Engineer: The target is a HicB-like antitoxin of toxin-antitoxin system domain-containing protein, from Bacteria.
Target: MLPFEVHLFYSEEDEGFIATVHELAGCSAFGKTAEEALKEVEVAAKLWIQAAKKEKREIPEPIMSKKFSGKFALRMPKELHRELERESKEQGVSLNQWILFKLAYEKPIPIFKKRRAA
Starting binder: SSEDDEEVLDLVLSMIMLGQKVPDNPEAVKFLMSLLRMAMEKYSHSELYKIYKKYEKEAKKEMKETKSKRRKYFAFMRMLRKIAQEVEKEMKKQ

The predicted pose of the binder on its target:
């Protein structure tokens, strides 16, 4: 059994179930039943990994076992950087603390619907 | 031969990786099927060719039973995966 999460949904258009492993690009399968789709995606994932090893590609780490350091590099427009610096100075905190405060106390921005390519 | 088995497995795994990059492109699926057909001619007198033709026939039948481009894509991918599994099975017998 593979350690990756499997995402399963029913598609009315295809009249069956689609199973996907998001960590493995393009790894998806179809089945008329949920059981069939899950069985097929397990085969798809095995072969995905097999092909990746042969091409000496790095195998993605499962999201559920991935460790996060809490550190990353952020690039931003210079004007925004200046504004955040001024605000953090006024509030008596570091730039990092000020950014964290804003992120923790603001509601998430809704994800925009993307227009479908015609 | 075990060398031919490995060659066909490598071919099919490569086709799987290519297919996973073009799930919404039915012309790419047709192209990949044509490439597979031409590549398999080298093995036309072998058990490997019989495996290929078996699953090609099954996939073409499934593709004719649907109007959905995505269902046709999954039929193609299922064909490739079944070929790979059966070739691996043959390799283990040797």
């Amino acid at each position: 059994m593979l350690p990756f999460e499997v995402h399963l949904f029913y598609s009315e258009e295809d009249e069956g179930f689609i199973a996907t492993v998001h960590e493995l690009a393009g790894c998806s399968a179809f089945g008329k039943t949920a059981e069939e789709a899950l069985k097929e995606v397990e085969v798809a994932a095995k072969l995905w990994i097999q092909a990746a090893k042969k091409e000496k590609r790095e195998i993605p780490e499962p999201i559920m076992s991935k460790k996060f350091s809490g550190k990353f590099a952020l690039r931003m427009p210079k004007e925004l950087h200046r504004e955040l610096e001024r605000e953090s100075k006024e509030q008596g905190v570091s730039l990092n603390q000020w950014i964290l405060f804003k992120l923790a106390y603001e509601k998430p921005i809704p994800i925009f619907k993307k227009r479908r390519a015609a | 031969s075990s060398e031919d088995d490995e060659e066909v497995l490598d071919l099919v795994l490569s086709m799987i990786m290519l297919g996973q990059k073009v799930p919404d492109n039915p012309e790419a699926v047709k192209f990949l099927m044509s490439l597979l057909r031409m590549a398999m001619e080298k093995y036309s007198h072998s058990e490997l060719y019989k495996i290929y033709k078996k699953y090609e026939k099954e996939a073409k039948k499934e593709m004719k039973e649907t109007k959905s481009k995505r269902r046709k894509y999954f039929a193609f991918m299922r064909m490739l995966r079944k070929i790979a599994q059966e070739v691996e099975k043959e390799m283990k017998k040797q």
All the structures here, and every gain or loss in binding, are computed; none has been measured. The first trial makes two mutations in helix 4 of the binder, F74→W and E88→V. What is the outcome?

Analyst: Together they are predicted to impair binding, so the starting design stays the working design. F74 lies against the target's I18, S28, A29 and F30. W74 keeps all four neighbours and adds a hydrogen bond to target D14. E88 has a salt bridge with target K46 and a hydrogen bond to target Q50, whereas V88 only grazes Q50. The likelier cost is at 88, since valine has no charge to offer K46, but the pair isn't separated.

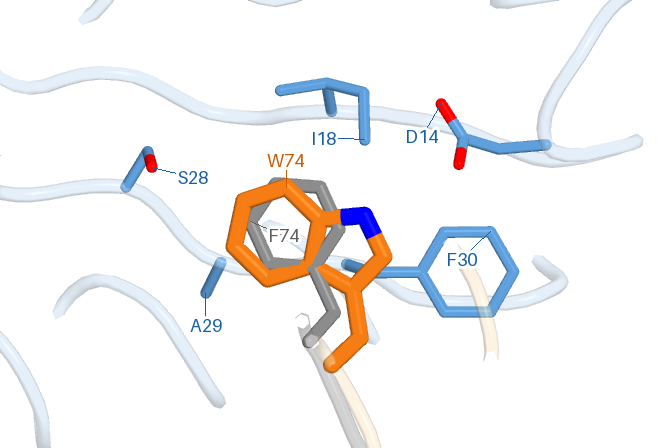
F74→W in close-up, with the old side chain gray, the new one orange and target residues D14, I18, S28, A29 and F30 blue. These views use one predicted model apiece and draw its polar contacts as dashes; some don't hold up in repeat predictions, and the text doesn't count them.

Engineer: Next, L13→F in helix 1 and R81→V in helix 4.

Analyst: The predicted effect is strongly negative, and neither mutation is kept. In the working design L13 sits against target L47 and Q50. R81 rests on target A44 and L47 and hydrogen-bonds to the backbone of target S28. With both changed, the model finds no reliable placement for the binder, so there are no new contacts to read. Valine lacks arginine's charge and length, which may contribute, but phenylalanine's extra bulk could matter as well.

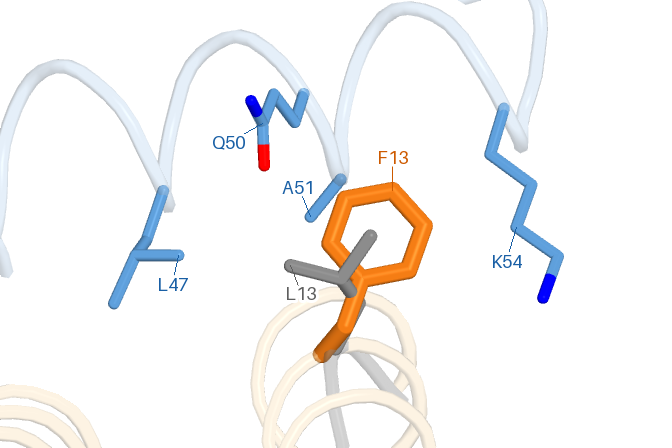
L13→F in close-up, with target residues L47, Q50, A51 and K54.

Engineer: What about L13→I with F74→G?

Analyst: This pair is predicted to be severely damaging, and the working design is unchanged. Again the binder has no dependable position on the target. Glycine has no side chain to fill the space F74 occupies among target I18, S28, A29 and F30, which probably hurts. How much L13→I adds can't be told from this trial.

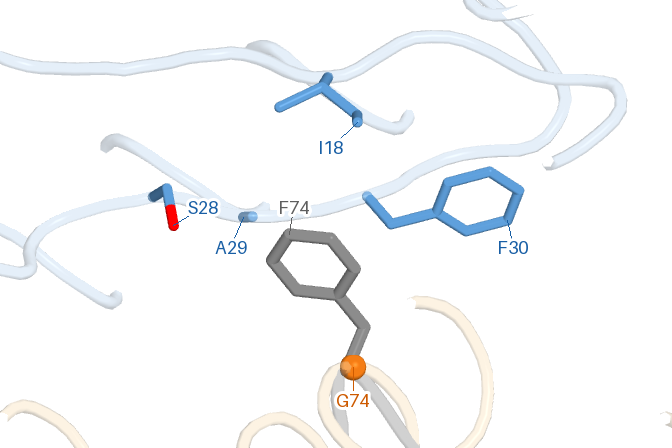
F74→G, with the variant laid onto the earlier design's pose, beside target residues I18, S28, A29 and F30.

Engineer: Then L9→I in helix 1, together with R81→F.

Analyst: Binding is predicted to be impaired, though less drastically, and both mutations are dropped. L9 only brushes target Q50, and I9 loses even that. F81 still lies against target A44 and L47 and gains V43, but the hydrogen bond to the backbone of S28 is gone. Phenylalanine swaps a charged, polar side chain for a purely greasy one, and the extra contact doesn't seem to make up for it.

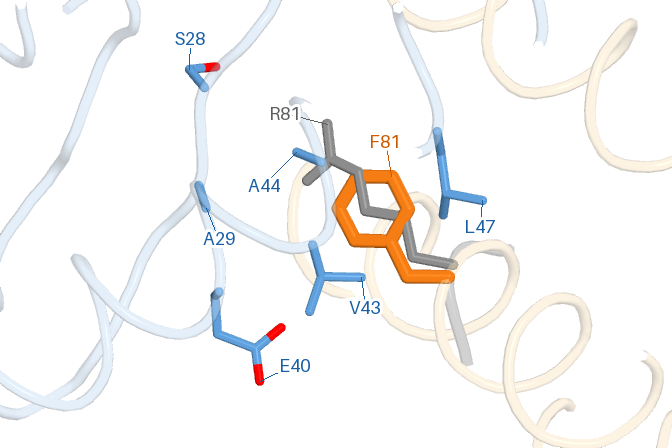
R81→F in close-up, with target residues S28, A29, E40, V43, A44 and L47.

Engineer: L9→I returns, this time with A84→I in helix 4.

Analyst: The pair is predicted to be tolerated, with essentially no change, so the working design stands. I9 touches target Q50 as lightly as L9 did, and I84 rests on target L47 just as A84 does. Around them, I16 loses its contact with L47. R81 gives up its hydrogen bond to the backbone of S28 but gains a salt bridge with target E40 and contact with V43. That new charge pairing may offset the losses.

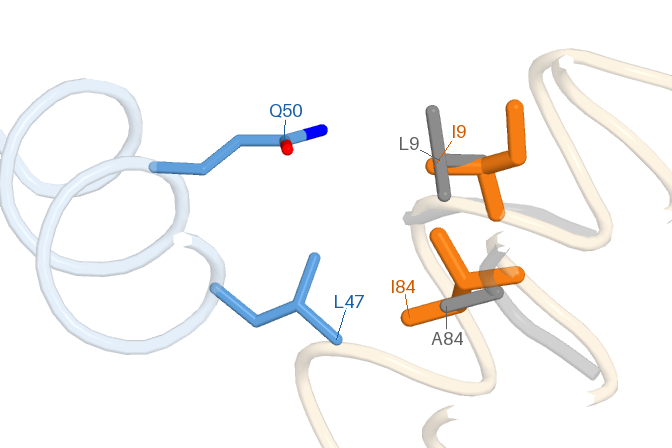
A84→I and L9→I in close-up, with target residues L47 and Q50.

Engineer: How does Q20→F, near the end of helix 1, fare alongside R81→N?

Analyst: It is predicted to be damaging, and neither mutation is carried forward. Q20 touches only target G26, while F20 spreads over G26, C27, A44 and W48. N81 reaches V43 and L47 but loses A44 and the hydrogen bond to the backbone of S28. Elsewhere M17 gains A52 and R70 gains a salt bridge with E13, while L13 loses L47. More contact at 20 hasn't rescued the design, perhaps because asparagine is shorter than arginine and uncharged.

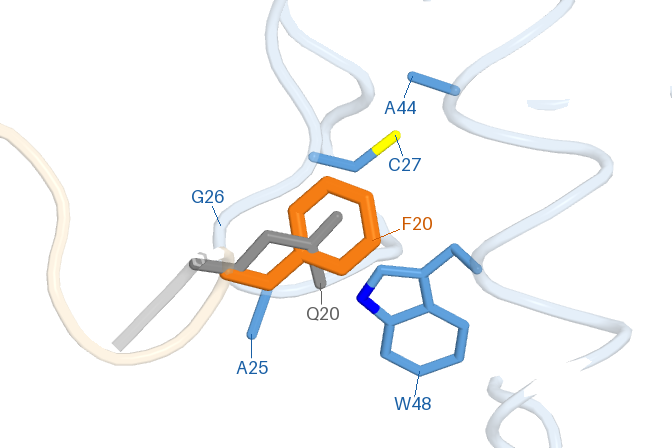
Q20→F in close-up, with target residues A25, G26, C27, A44 and W48.

Engineer: The next trial stays in helix 4, with R70→G and R81→F.

Analyst: The predicted effect is heavily negative, so the working design remains as it was. R70 has a salt bridge with target D14, a hydrogen bond to target S11 and contact with I18. With both arginines replaced, no trustworthy arrangement of the two proteins emerges. Two positive charges are lost at once beside an acidic surface, a plausible cause, but the trial can't divide the blame.

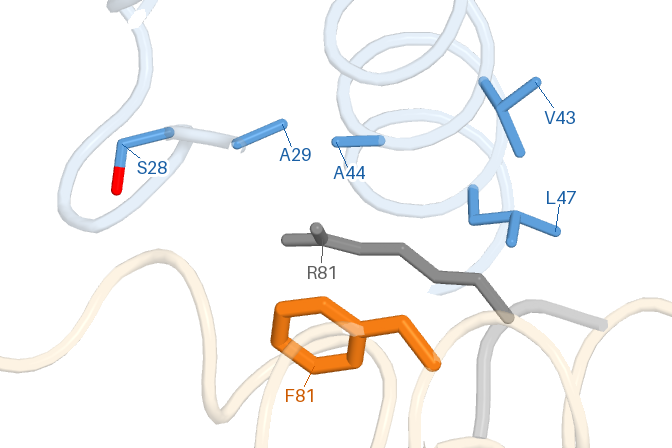
R81→F, with the variant laid onto the earlier design's pose, beside target residues S28, A29, V43, A44 and L47.

Engineer: Now two helix 1 mutations, E6→P and Q20→S.

Analyst: This pair is predicted to improve binding, and both mutations enter the working design. Position 6 has no lasting contact with the target before or after. S20 still rests on target G26, as Q20 did. Nearby, M17 gains target W48 and A52, and S14 forms a hydrogen bond to K54, while D10 loses its salt bridge with K54. Serine's smaller size may suit the space by G26, though E6→P could also have helped.

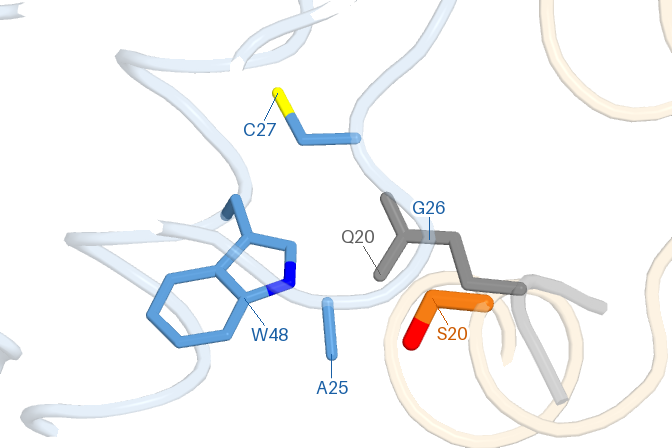
Q20→S in close-up, with target residues A25, G26, C27 and W48.

Engineer: On that new working design, try Y73→F and F74→D.

Analyst: They are predicted to be highly damaging and are discarded. F73 brushes target G26 much as Y73 did. D74 keeps F30 and hydrogen-bonds to its backbone, but loses I18, S28 and A29. R70 also loses its hydrogen bond to S11. R81 trades its bond to the S28 backbone for a salt bridge with E40 and contact with V43. A negative charge is probably a poor substitute for an aromatic ring in this largely nonpolar spot.

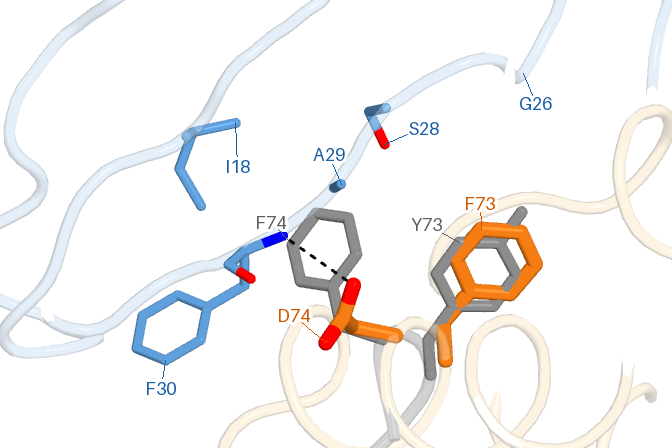
F74→D and Y73→F in close-up, with target residues I18, G26, S28, A29 and F30.

Engineer: Next come K21→D at the end of helix 1 and K82→R in helix 4.

Analyst: The predicted effect is positive, and both are carried forward. K21 sits near target R57, positive against positive, whereas D21 forms a salt bridge with it. K82 has no settled partner, while R82 pairs with target E40. M17 also gains contact with R57. Replacing repulsion with attraction at 21 is a likely contributor, but the new charge pair at 82 arrives in the same trial.

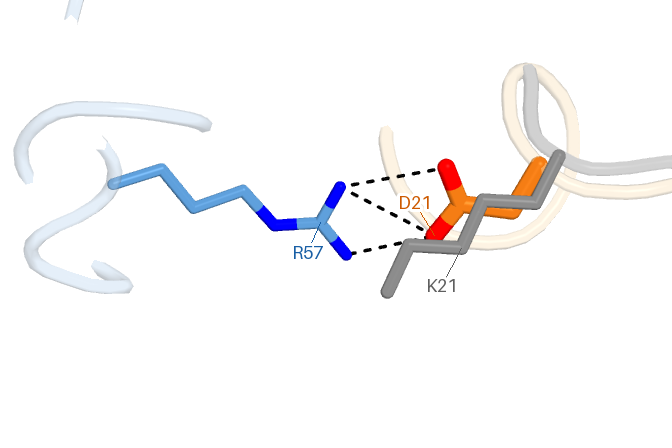
K21→D in close-up, with target residue R57.

Engineer: And R71→N with R81→L, both in helix 4?

Analyst: Binding is predicted to be greatly impaired, and the working design keeps both arginines. R71 lies against target D14 and F30 and hydrogen-bonds to the backbone of D14. The variant has no convincing binding arrangement, so its contacts can't be compared. Both replacements remove a positive charge near acidic target residues, which may be the trouble, but either could be chiefly responsible.

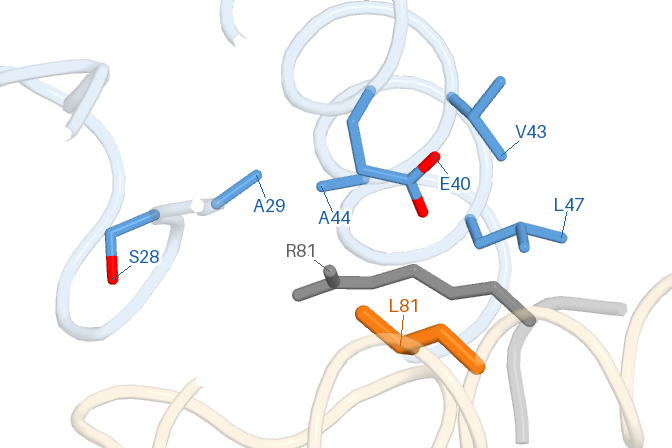
R81→L, with the variant laid onto the earlier design's pose, beside target residues S28, A29, E40, V43, A44 and L47.

Engineer: Position 71 again, now R71→S, with E88→K.

Analyst: This is predicted to be very damaging, and neither mutation is retained. Serine is too short to cover D14 and F30 of the target as R71 does. At 88, the working design's glutamate hydrogen-bonds to target Q50, and lysine would bring a positive charge towards a region that contains K46. That reversal is a reasonable suspect, but the binder's position is again unreliable and the two effects are mixed.

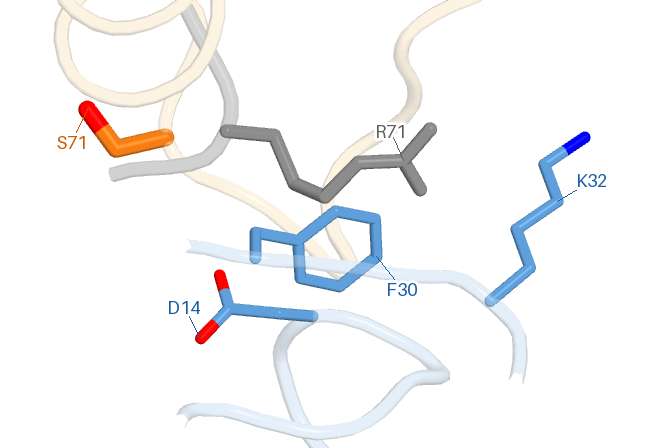
R71→S, with the variant laid onto the earlier design's pose, beside target residues D14, F30 and K32.

Engineer: Helix 1 next, with L13→I and S14→R.

Analyst: The predicted effect is strongly negative, so both are rejected. L13 now rests against target Q50, A51 and K54, and S14 skims K54 and E55. In the variant the binder moves, and neither residue keeps a lasting contact. D10 loses K54, I16 loses L47 and M17 loses W48. In exchange, E27 meets A25, F31 meets L47 and S34 hydrogen-bonds to E55. Arginine's much greater size at 14 may help push the binder away, but L13→I is not cleared.

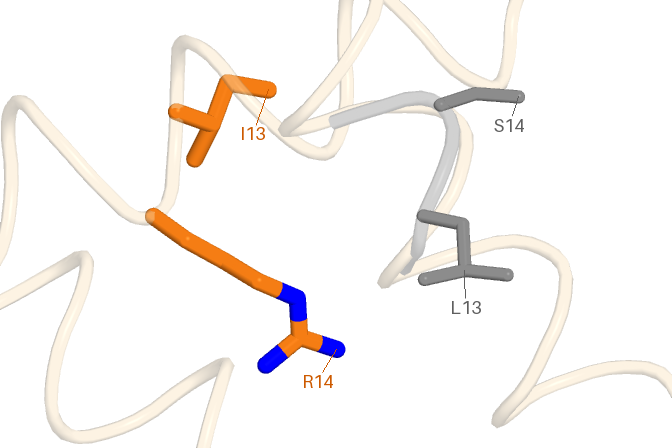
L13→I and S14→R, with the old binder laid onto the new pose; no target residue is close enough to be drawn.

Engineer: What of M17→L in helix 1 and Q85→N in helix 4?

Analyst: They are predicted to be severely damaging, and the working design holds. M17 lies against target W48, A51, A52, E55 and R57, and L17 loses only A52. N85 is reduced to a light touch on V43 and L47, where Q85 sits firmly on V43. S14 even gains a hydrogen bond to E55. These modest shifts don't explain so large a drop.

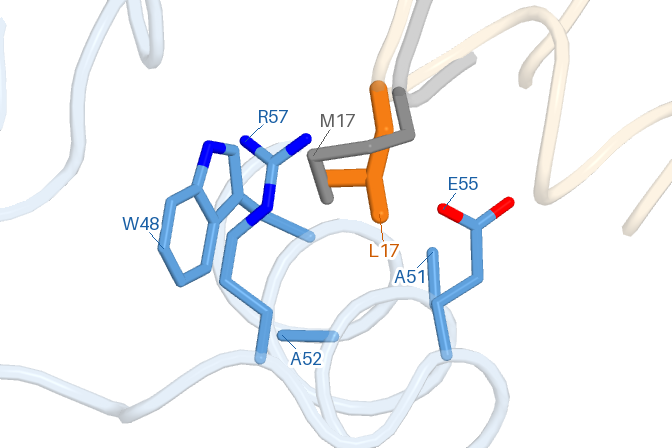
M17→L in close-up, with target residues W48, A51, A52, E55 and R57.

Engineer: Position 21 comes up again, as D21→N, with Y73→L.

Analyst: The pair is predicted to be tolerated, with binding about level, so the working design doesn't change. N21 loses the salt bridge and merely grazes target R57, while L73 gives up a faint contact with G26. R81 picks up E40 but drops its hydrogen bond to the S28 backbone. Neutral asparagine, like aspartate, at least doesn't repel R57, which may be why the loss costs so little.

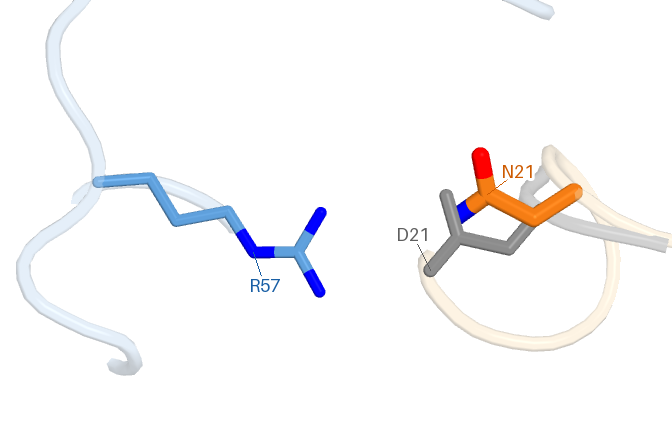
D21→N in close-up, with target residue R57.

Engineer: Then I16→A and S20→N, both in helix 1.

Analyst: Binding is predicted to be badly impaired, and both are dropped. I16 rests on target L47, and the small A16 doesn't reach it. N20 still touches G26, but M17 loses W48 and A52. Lost greasy surface at 16 is a likely part of the problem, though asparagine is also larger than serine at 20.

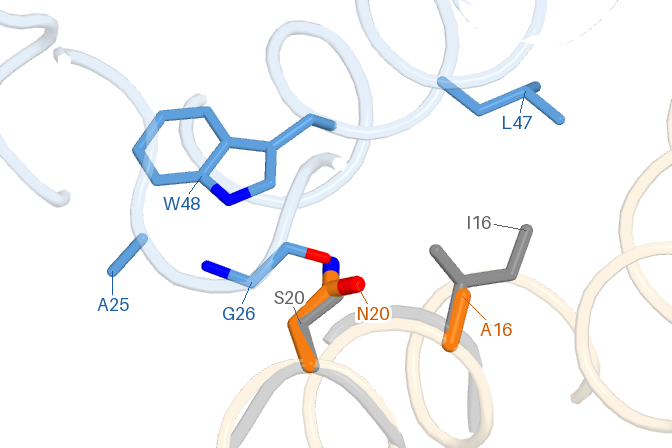
S20→N and I16→A in close-up, with target residues A25, G26, L47 and W48.

Engineer: Now two loop positions, P23→R and S68→T.

Analyst: They are predicted to be advantageous, and both join the working design. P23 has no steady partner, while R23 lies against target G26. T68 keeps the hydrogen bond to D14 that S68 makes and adds contact with E13. Both side chains are larger than those they replace, and the added contact may help. The trial doesn't show which matters more.

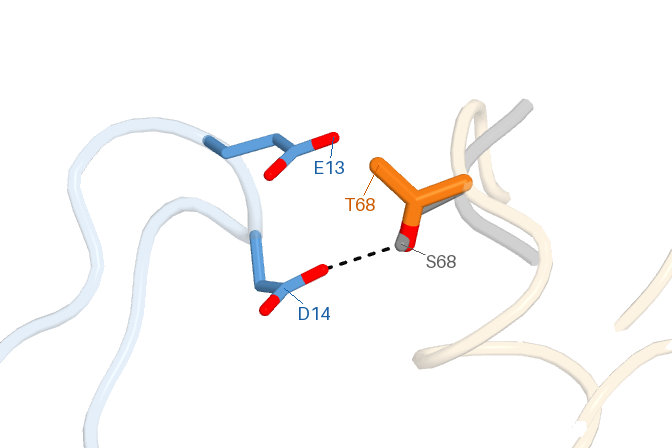
S68→T in close-up, with target residues E13 and D14.

Engineer: And R70→D with R78→K in helix 4?

Analyst: Binding is predicted to be practically unaffected, so the working design keeps its arginines. D70 loses the salt bridge with D14 and the contacts with S11 and I18, and puts a negative charge near D14. K78 gives up a hydrogen bond to the backbone of F30 and only skims E40. Those losses would suggest harm, and the contacts don't explain why none is predicted.

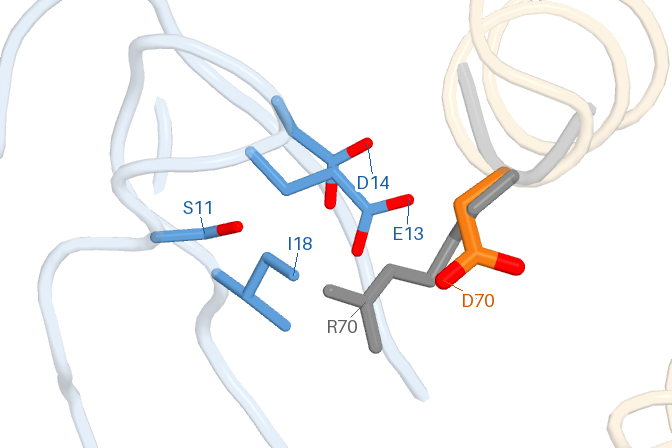
R70→D in close-up, with target residues S11, E13, D14 and I18.

Engineer: That is the last trial. Which design is best?

Analyst: The best is the working design after P23→R and S68→T, which also carries E6→P, Q20→S, K21→D and K82→R. It is predicted to bind far better than the start.
Final binder: SSEDDPEVLDLVLSMIMLGSDVRDNPEAVKFLMSLLRMAMEKYSHSELYKIYKKYEKEAKKEMKETKTKRRKYFAFMRMLRRIAQEVEKEMKKQ

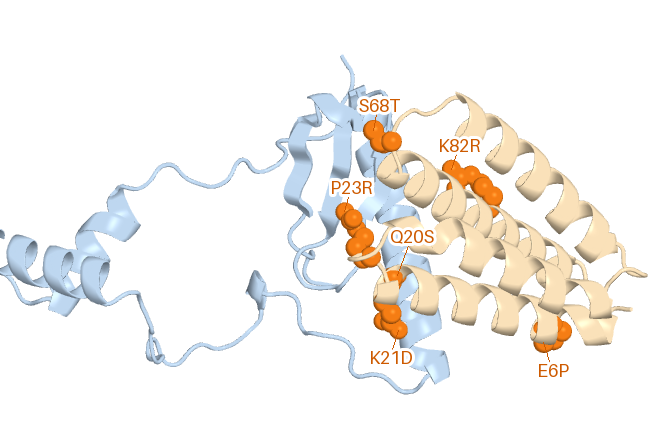
The whole final complex, with the target pale blue, the binder pale orange and the side chains that differ from the start as orange spheres.

Engineer: So what does this target want from a binder?

Analyst: The predictions favor an aromatic side chain at 74, set among target I18, S28, A29 and F30. Phenylalanine is the safest choice: glycine and aspartate both come with heavy losses, and tryptophan fits but is unproven. They also favor arginine at 81, near E40 and the greasy patch of V43, A44 and L47, because every uncharged replacement there belongs to a losing pair. Arginine at 71, by D14 and F30, has similar support.

On helix 1, the predictions favor keeping leucine at 13, isoleucine at 16 and methionine at 17, facing L47, W48 and A51. Even close relatives at 13 and 17 appear only in failing pairs, so their individual costs remain uncertain. At 20, by G26, small serine looks better than glutamine, phenylalanine or asparagine.

Charge should complement the target. Glutamate at 88 suits K46, and arginine at 82 can pair with E40. At 21, it seems wise to avoid a positive charge beside R57, though a full negative charge may not be essential. Threonine at 68 and arginine at 23 look useful as a pair. Positions 9, 73 and 84 seem more forgiving, and 70 and 78 may be too, despite their contacts. Most of these mutations were made in pairs, so each lesson is a lead for single-mutation tests.